Student: The target is the bacterial phosphocarrier protein HPr: MAYSDKDISKDAVIVNELGLHARSAAKIAEVARHAKSNVWIIKGSEKVDAKSIIDMLTLGCTKGSNITIKIDCQPDIEVLDRIVRLVESGFGE

The starting nanobody is: QLQLVESGGGLVQAGGSMRLSCAASRNIDGILLGWHRQAPGKQRELVAKIFDDLIKYADSVKGRFTISRDNTKNTVYLQMNSLKVEDTAVYYCAAFNPTTGEKYWGQGTQVTVSS

In silico complex, binder last:
């Protein structure tokens, strides 16, 4: 099966009122922990490890922020998709 | 608004120790706090940051510096041990509210490490 660079990253918008805060960042980190390789959260020119709660807090992702979720390898595509759905659902908040 | 005031800087000999303090003007619960530094001719760089029990250090200070906080005093500390000449810089306290995105900086305190 052939994959492209578009398949290893996806955009999402922060929709919950509190944004990417400690609880929502912890939810991302738990999902990202299942990845075999690196998972990244990108906002503008800033790129942080999705497995690190404190690094994600530093991004300042408030409601309405555009982020990109990126994986380093195709086998982690299911992790990527789970994180995108988590963000788009507003972290259940 | 949140005001940050650093103290504890000064002159210290290489191999020595020094503790920096940063007093916040109000409650620091839910605030990401940190220390940055800027050496002459260099860009400001992260030294350490803390949020609740989560801590991260720059590789250059890991094992030598310890960040801590006392929420009853609204104060964050940087204990600096085994100081090196390259640790010479202005040290800035920083606060970041991850809910609002607001950032706050202190005025800085000079640390000079002599050989």
């Amino acid at each position: 099966m052939a994959y492209s660079d578009k398949d290893i990253s996806k955009d999402a918008v922060i929709v919950n009122e509190l944004g990417l805060h400690a609880r929502s960042a912890a939810k991302i980190a738990e999902v990202a922990r299942h990845a075999k390789s690196n998972v990244w959260i990108i906002k503008g020119s800033e790129k942080v490890d999705a497995k690190s709660i404190i690094d994600m807090l530093t991004l300042g992702c408030t409601k309405g922020s555009n982020i990109t979720i990126k994986i380093d390898c195709q086998p982690d595509i299911e992790v990527l998709d789970r994180i995108v759905r988590l963000v788009e659902s507003g972290f259940g908040e | 608004q949140l005001q940050l005031v650093e103290s504890g800087g000064g002159l210290v000999q290489a191999g020595g120790s020094m503790r920096l303090s940063c007093a916040a003007s109000r409650n620091i619960d839910g605030i990401l706090l940190g220390w940055h530094r800027q050496a002459p001719g260099k860009q400001r760089e992260l030294v350490a940051k803390i949020f609740d029990d989560l801590i991260k250090y720059a590789d250059s200070v890991k094992g030598r510096f310890t960040i801590s906080r006392d929420n009853t005093k609204n104060t964050v500390y940087l204990q600096m041990n085994s100081l090196k000449v390259e640790d010479t810089a202005v040290y800035y306290c920083a606060a970041f509210n991850p809910t609002t995105g607001e950032k706050y900086w202190g005025q800085g305190t000079q640390v000079t490490v002599s050989s």

All structures and binding changes here are a computational model's predictions, not measurements.

The first round tries L54P/T100P, numbering sequentially along each chain. What happens?

Tutor: The binder's Leu54, in CDR2, rests against target Ile53 and Ile54, while Thr100 in CDR3 grazes target Thr62. With both prolines, the design is less likely to bind, by the model, and has no reliable pose. Lost hydrophobic contact or a constrained backbone could be responsible, but the two edits cannot be separated.

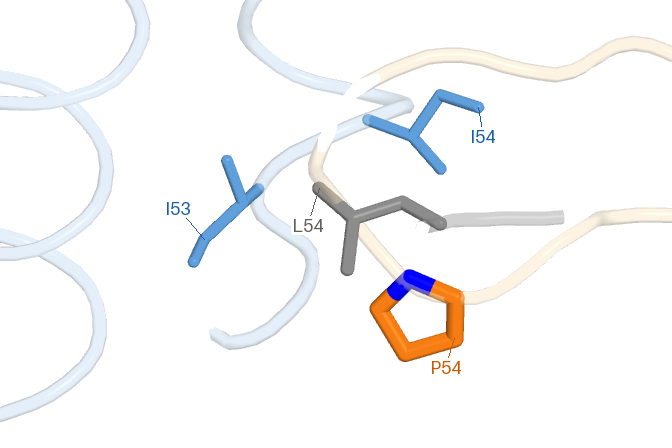
L54P laid onto the earlier pose, with the old side chain gray, the new one orange, and target Ile53 and Ile54 blue. In every panel, a dashed line is a polar contact in that particular model; the text goes by what most predictions agree on, which may be fewer bonds.

Student: What about T99W, again on the starting design?

Tutor: Thr99 in CDR3 lightly touches target Leu18 and Thr62. The model rates this variant less likely to bind and cannot place it confidently. Tryptophan may be too bulky for this edge of the interface.

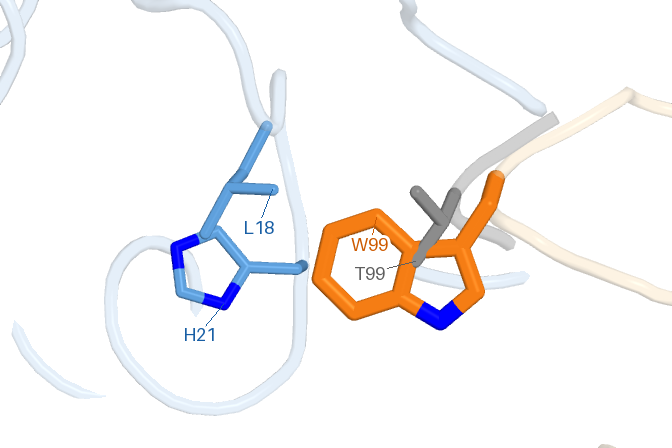
T99W beside target Leu18 and His21.

Student: And F96V/G101A?

Tutor: Both lie in CDR3. Phe96 sits against target Leu57, Thr58 and Gly60, and Gly101 brushes target Thr62. The pair is predicted more likely to bind, giving the best design so far. Val96 only skims Leu57 and Thr58, while Ala101 settles against Gly60. The binder's Leu32 also gains contact with target Ile54 and Leu57, and its Lys103 forms a salt bridge with target Glu46. Removing the ring may let neighbours approach, or alanine may steady the loop; neither edit alone can take the credit.

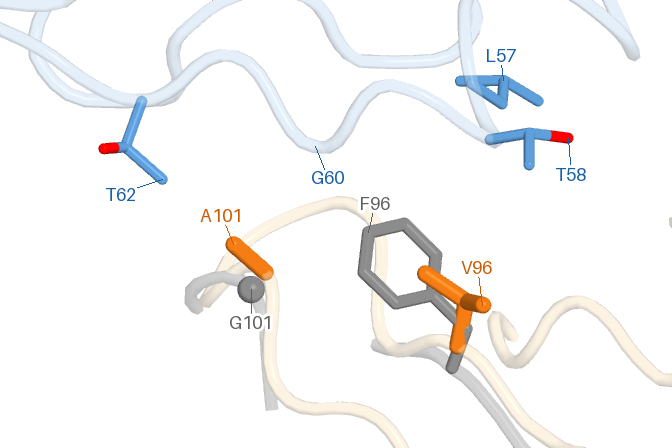
F96V/G101A with target Leu57, Thr58, Gly60 and Thr62.

Student: With that pair carried forward, what does D29I do?

Tutor: Asp29 in CDR1 has no lasting contact with the target. The predicted chance of binding is about the same, so the edit is not kept. Isoleucine stays clear of the target too, which probably explains why the swap matters little.

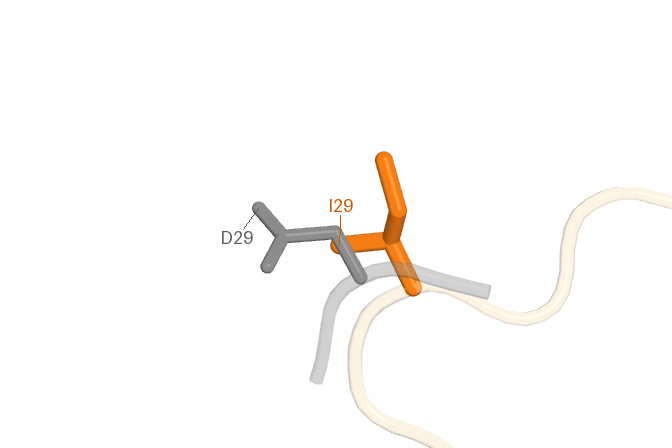
D29I, with no target residue near enough to draw.

Student: How does K49E/K56H fare?

Tutor: Both CDR2 lysines form salt bridges with target Asp55. Lys49 also lies against target Ile54 and hydrogen-bonds to target Thr58. By the model, binding becomes far less likely, and no dependable pose emerges. The likely cause is electrostatic: glutamate would repel Asp55, and histidine is mostly uncharged at neutral pH.

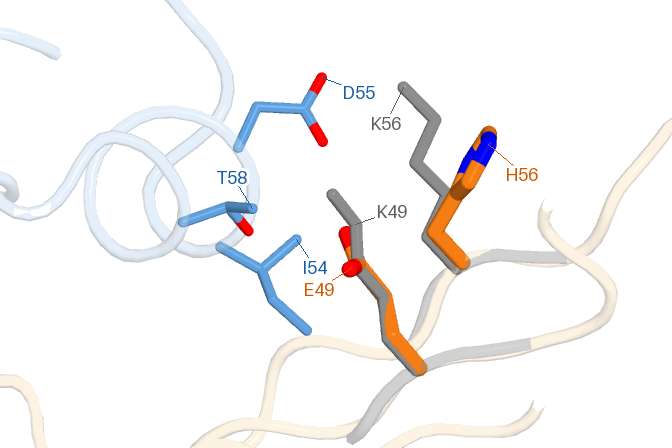
K49E/K56H laid onto the earlier pose, with target Ile54, Asp55 and Thr58.

Student: What comes of K103R?

Tutor: Lys103 in CDR3 pairs with Glu46 on a target strand. Arginine makes the design more likely to bind, by the model, and is carried forward. It keeps the salt bridge and adds hydrogen bonds to the backbone of target Thr58 and Leu59, although binder Leu32 loses contact with target Ile54. Arginine's guanidinium group has several hydrogen-bond donors, which plausibly lets it serve the acid and the backbone together.

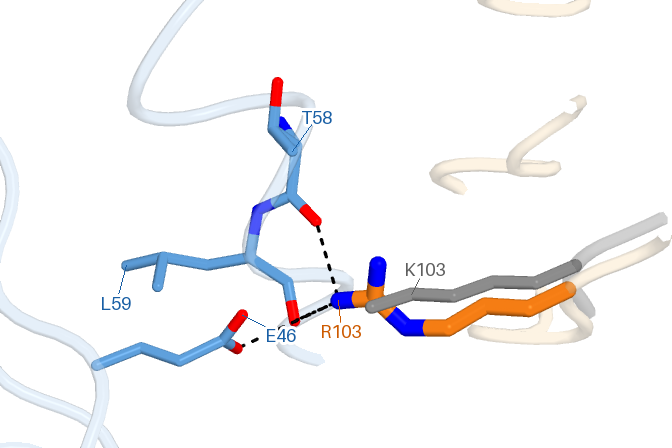
K103R with target Glu46, Thr58 and Leu59.

Student: What about V96H/T99N?

Tutor: Val96 skims target Leu57 and Thr58, and Thr99 grazes target Thr62. The prediction is that this pair is less likely to bind than the best design so far. His96 presses on Thr58 and hydrogen-bonds to the backbone of Leu57 and Thr58, while Asn99 brushes target Leu18, His21 and Thr62. However, binder Arg103 loses its bond to target Leu59. The new bonds may not repay that loss and the cost of burying a polar ring, though either edit could be responsible.

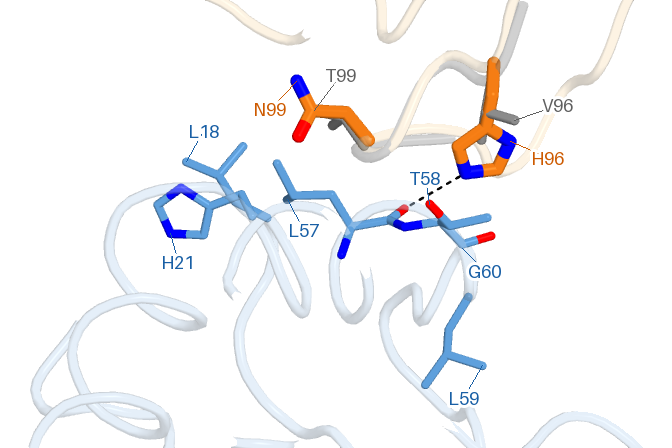
V96H/T99N with target Leu18, His21, Leu57, Thr58 and Leu59.

Student: What happens with F51L/R103H?

Tutor: Phe51 in CDR2 lies across target Ala22, Ile54 and Leu57, while Arg103 holds target Glu46 and the backbone of Thr58 and Leu59. The model finds this variant far less likely to bind, with an uncertain pose. Leucine probably covers less of the hydrophobic patch, and histidine lacks arginine's reach and dependable charge. Each edit's share is unknown.

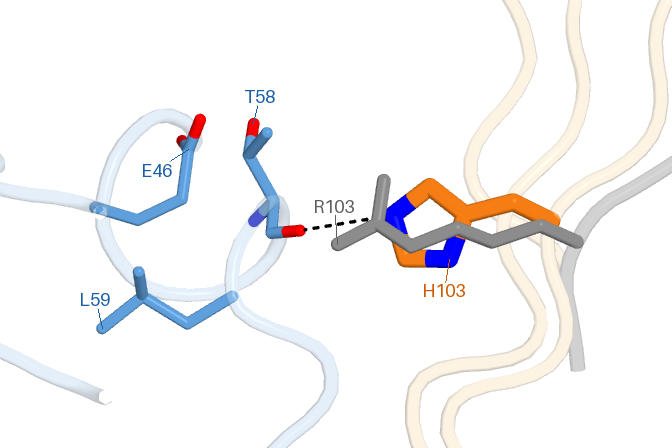
R103H with target Glu46, Thr58 and Leu59.

Student: And the round with A101S?

Tutor: Ala101 rests on Gly60 in a target loop. Serine leaves the design less likely to bind, by the model. It keeps that contact and adds hydrogen bonds to target Lys43 and the Gly60 backbone, so the contacts do not explain the result. Perhaps the hydroxyl gives up better bonds with water.

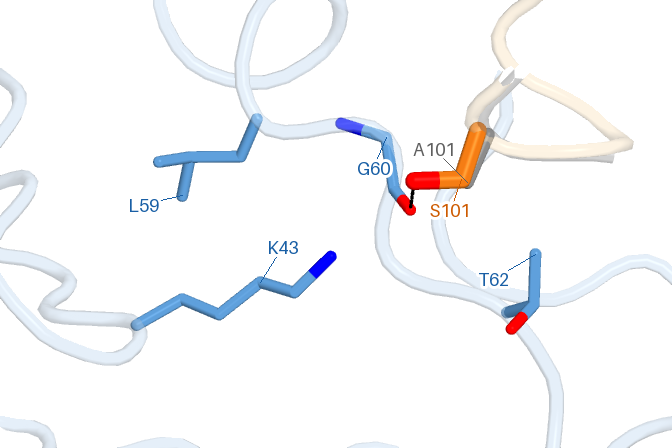
A101S with target Lys43, Leu59, Gly60 and Thr62.

Student: What does L32F do?

Tutor: Leu32 in CDR1 nestles against target Leu57 and Thr58. Binding is predicted to be much less likely, and no trustworthy pose is found. A rigid aromatic ring may not fit where leucine meets this helix.

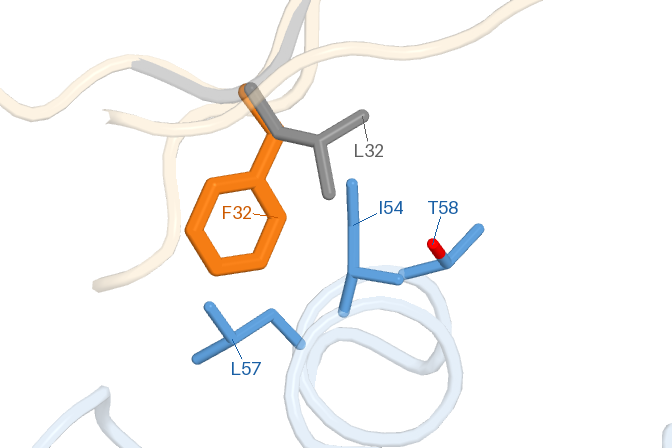
L32F laid onto the earlier pose, with target Ile54, Leu57 and Thr58.

Student: How about F51V?

Tutor: Phe51 spans target Ala22, Ile54 and Leu57. With valine, the model considers the design less likely to bind. Only the Ile54 contact survives at this position, and binder Arg103 loses its bond to target Leu59. Valine is hydrophobic but apparently too short for the patch.

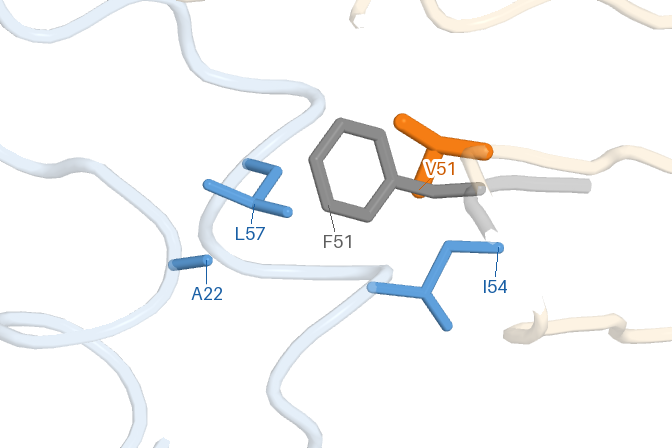
F51V with target Ala22, Ile54 and Leu57.

Student: And K56S?

Tutor: Lys56 lies against target Asp55 and forms a salt bridge with it. The serine variant comes out less likely to bind in the prediction. Ser56 merely grazes target Ile54 and Asp55, so the missing charge pair is the probable cost.

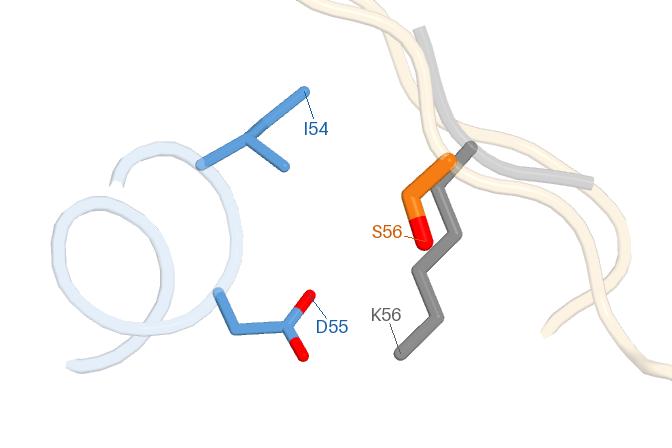
K56S with target Ile54 and Asp55.

Student: What comes of V96P?

Tutor: Val96 makes only light contact with target Leu57 and Thr58. Proline makes binding far less likely, by the model, and leaves the pose unresolved. With its locked ring and no backbone amide hydrogen, it may distort the base of CDR3.

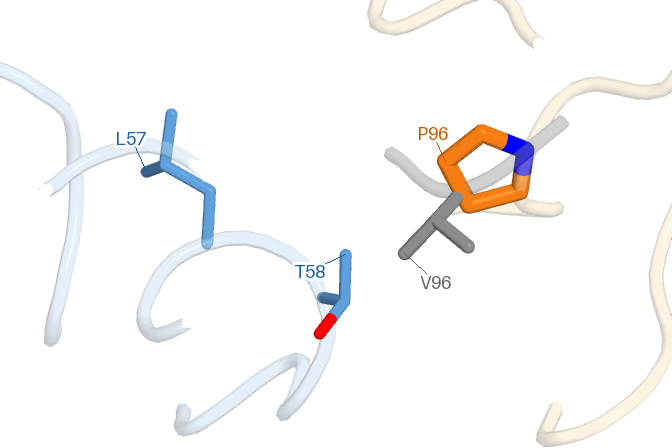
V96P with target Leu57 and Thr58.

Student: How does L32Y fare?

Tutor: Leu32 sits on target Leu57 and Thr58. The design is far less likely to bind, according to the model, which cannot settle on a pose. Tyrosine and phenylalanine fare alike here, suggesting that the ring's bulk is the trouble.

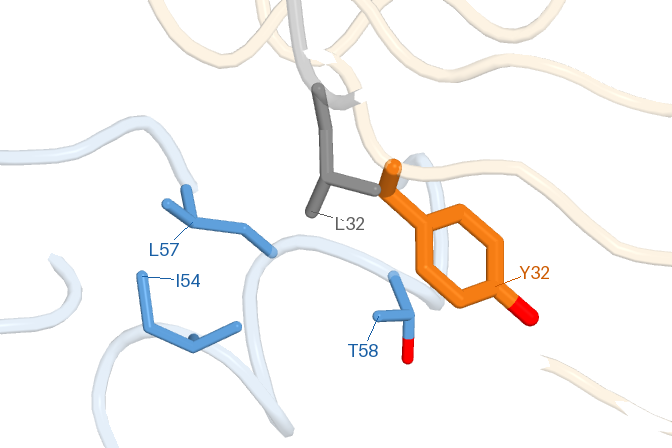
L32Y with target Ile54, Leu57 and Thr58.

Student: What about I50W?

Tutor: Ile50 in CDR2 just brushes target Ile54. The modelled likelihood of binding falls sharply. Trp50 has no persistent target contact, but the interface rearranges. Binder Lys49 loses its bond to target Thr58, and binder Phe51 and Leu54 leave target Leu57 and Ile53 respectively. Meanwhile binder Gln43, Val96 and Pro98 gain contacts with target Ser45, Thr58 and Ala22 respectively. This exchange does not clearly explain the drop; tryptophan may strain the nanobody's own packing.

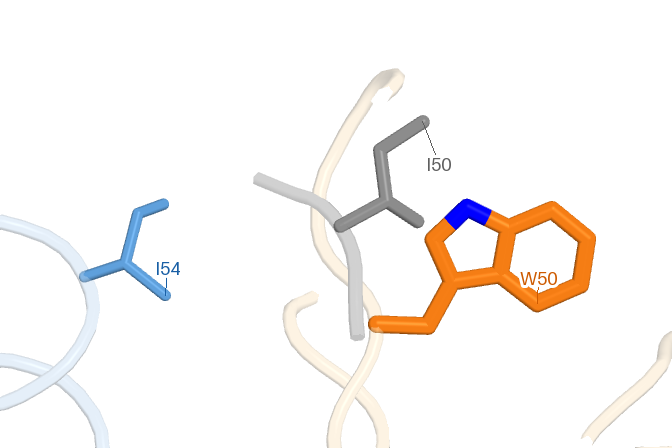
I50W near target Ile54.

Student: And P98H?

Tutor: Pro98 in CDR3 rests on target Leu57. By the model, the histidine variant is less likely to bind. It keeps Leu57 and adds target His21, so lost contact is not the explanation. Proline's rigidity may help hold the loop in shape.

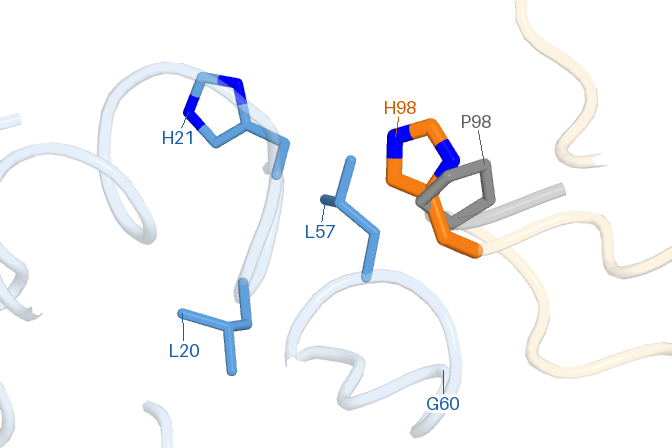
P98H with target Leu20, His21, Leu57 and Gly60.

Student: What does A101Q do?

Tutor: Ala101 sits close against target Gly60. Glutamine is predicted to make binding much less likely, with no reliable placement. Together with the serine result, this suggests a tight spot that suits a small, nonpolar side chain.

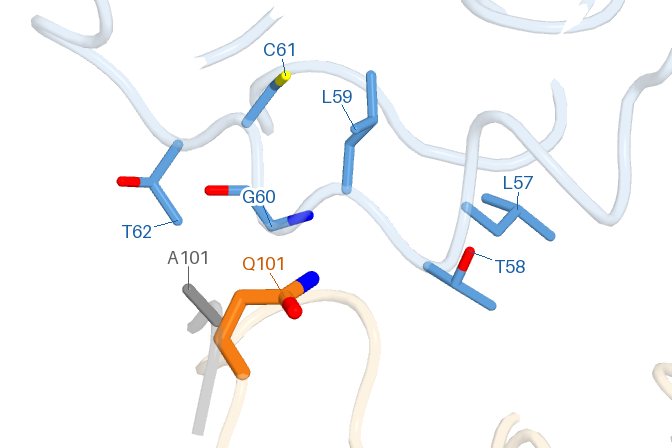
A101Q with the target stretch from Leu57 to Thr62.

Student: How about K49R?

Tutor: Lys49 touches target Ile54, pairs with Asp55 and hydrogen-bonds to Thr58. The model rates this variant far more likely to bind, making it the best design so far. Arg49 keeps the Ile54 contact and the salt bridge, and lies against Thr58 instead of bonding to it. Binder Gln43, in the framework, meets target Ser45, binder Val96 closes on Thr58, and binder Pro98 forms a backbone-to-backbone hydrogen bond with target Ala22. Binder Phe51, Leu54 and Ala101 give up target Leu57, Ile53 and Gly60 respectively. Much the same rearrangement accompanies I50W, so the gain probably comes from arginine itself, whose broad, flat tip can cover the helix while pairing with the acid.

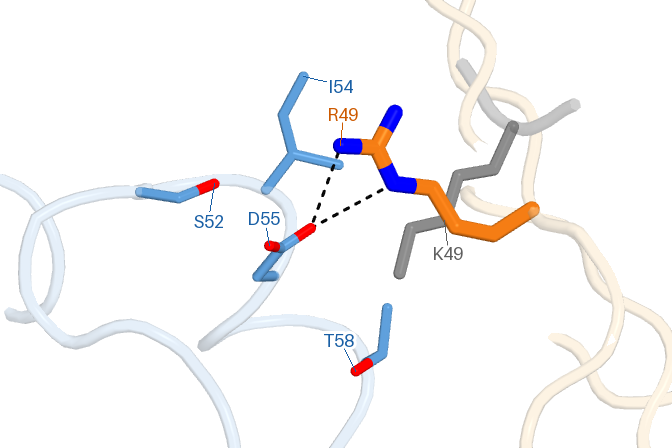
K49R with target Ser52, Ile54, Asp55 and Thr58.

Student: With Arg49 carried forward, what happens with K56A?

Tutor: Lys56 still forms its salt bridge with target Asp55. Alanine leaves the design far less likely to bind, by the model. Ala56 only skims target Ile54, and the pose shifts. Binder Phe51, Leu54 and Ala101 regain their earlier contacts, while binder Gln43, Pro98 and Ala101 lose target Ser45, Ala22 and Leu20 respectively. As with serine, one positive partner for Asp55 seems less effective than two.

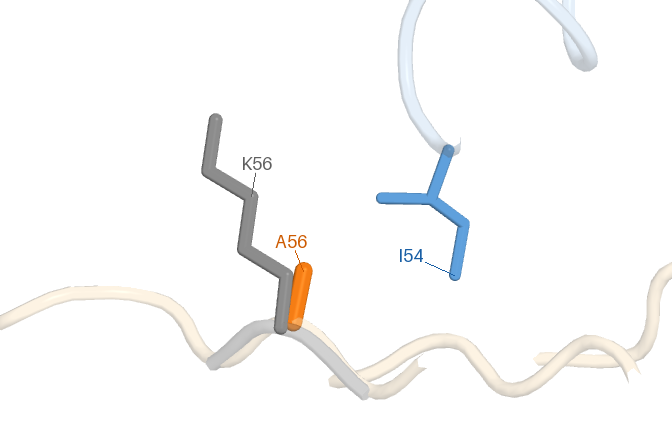
K56A near target Ile54, with the old binder laid onto the new pose.

Student: Which design is best overall?

Tutor: The one carrying K49R/F96V/G101A/K103R. The model finds it far more likely to bind than the start and is confident of its interface. Its sequence is: QLQLVESGGGLVQAGGSMRLSCAASRNIDGILLGWHRQAPGKQRELVARIFDDLIKYADSVKGRFTISRDNTKNTVYLQMNSLKVEDTAVYYCAAVNPTTAERYWGQGTQVTVSS

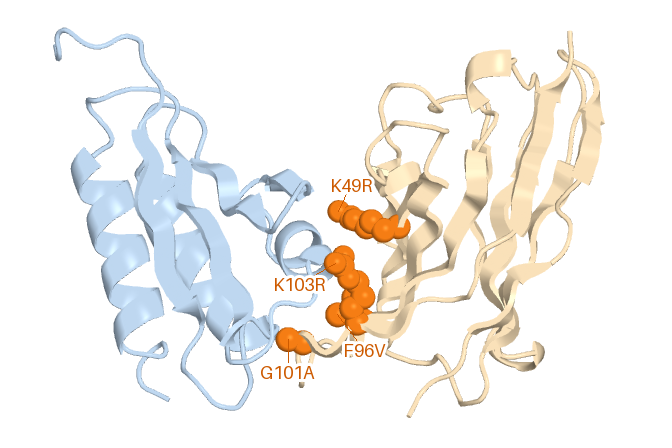
The final complex, with the target pale blue, the binder pale orange, and the side chains that differ from the start as orange spheres.

Student: So what does this target want from a binder?

Tutor: The predictions favor hydrophobic cover for the target helix around Ile54, Leu57 and Thr58, flanked by positive charges. On the binder, Arg49 and Lys56 pair with target Asp55, while Arg103 reaches target Glu46 and the nearby backbone. Arginine is preferred to lysine at both 49 and 103.

For the cover, the model favors leucine at binder position 32 and phenylalanine at 51, with Leu54 alongside. In CDR3 it favors the compact, nonpolar Val96 and Ala101, introduced together, and proline at 98.

It disfavors removing the positive charges, putting aromatic rings at 32, shrinking Phe51, placing tryptophan at 50 or 99, and adding proline at 96 or at 54 and 100 together. Variants with polar side chains at 96 or 101 are also predicted less likely to bind, even when they add hydrogen bonds.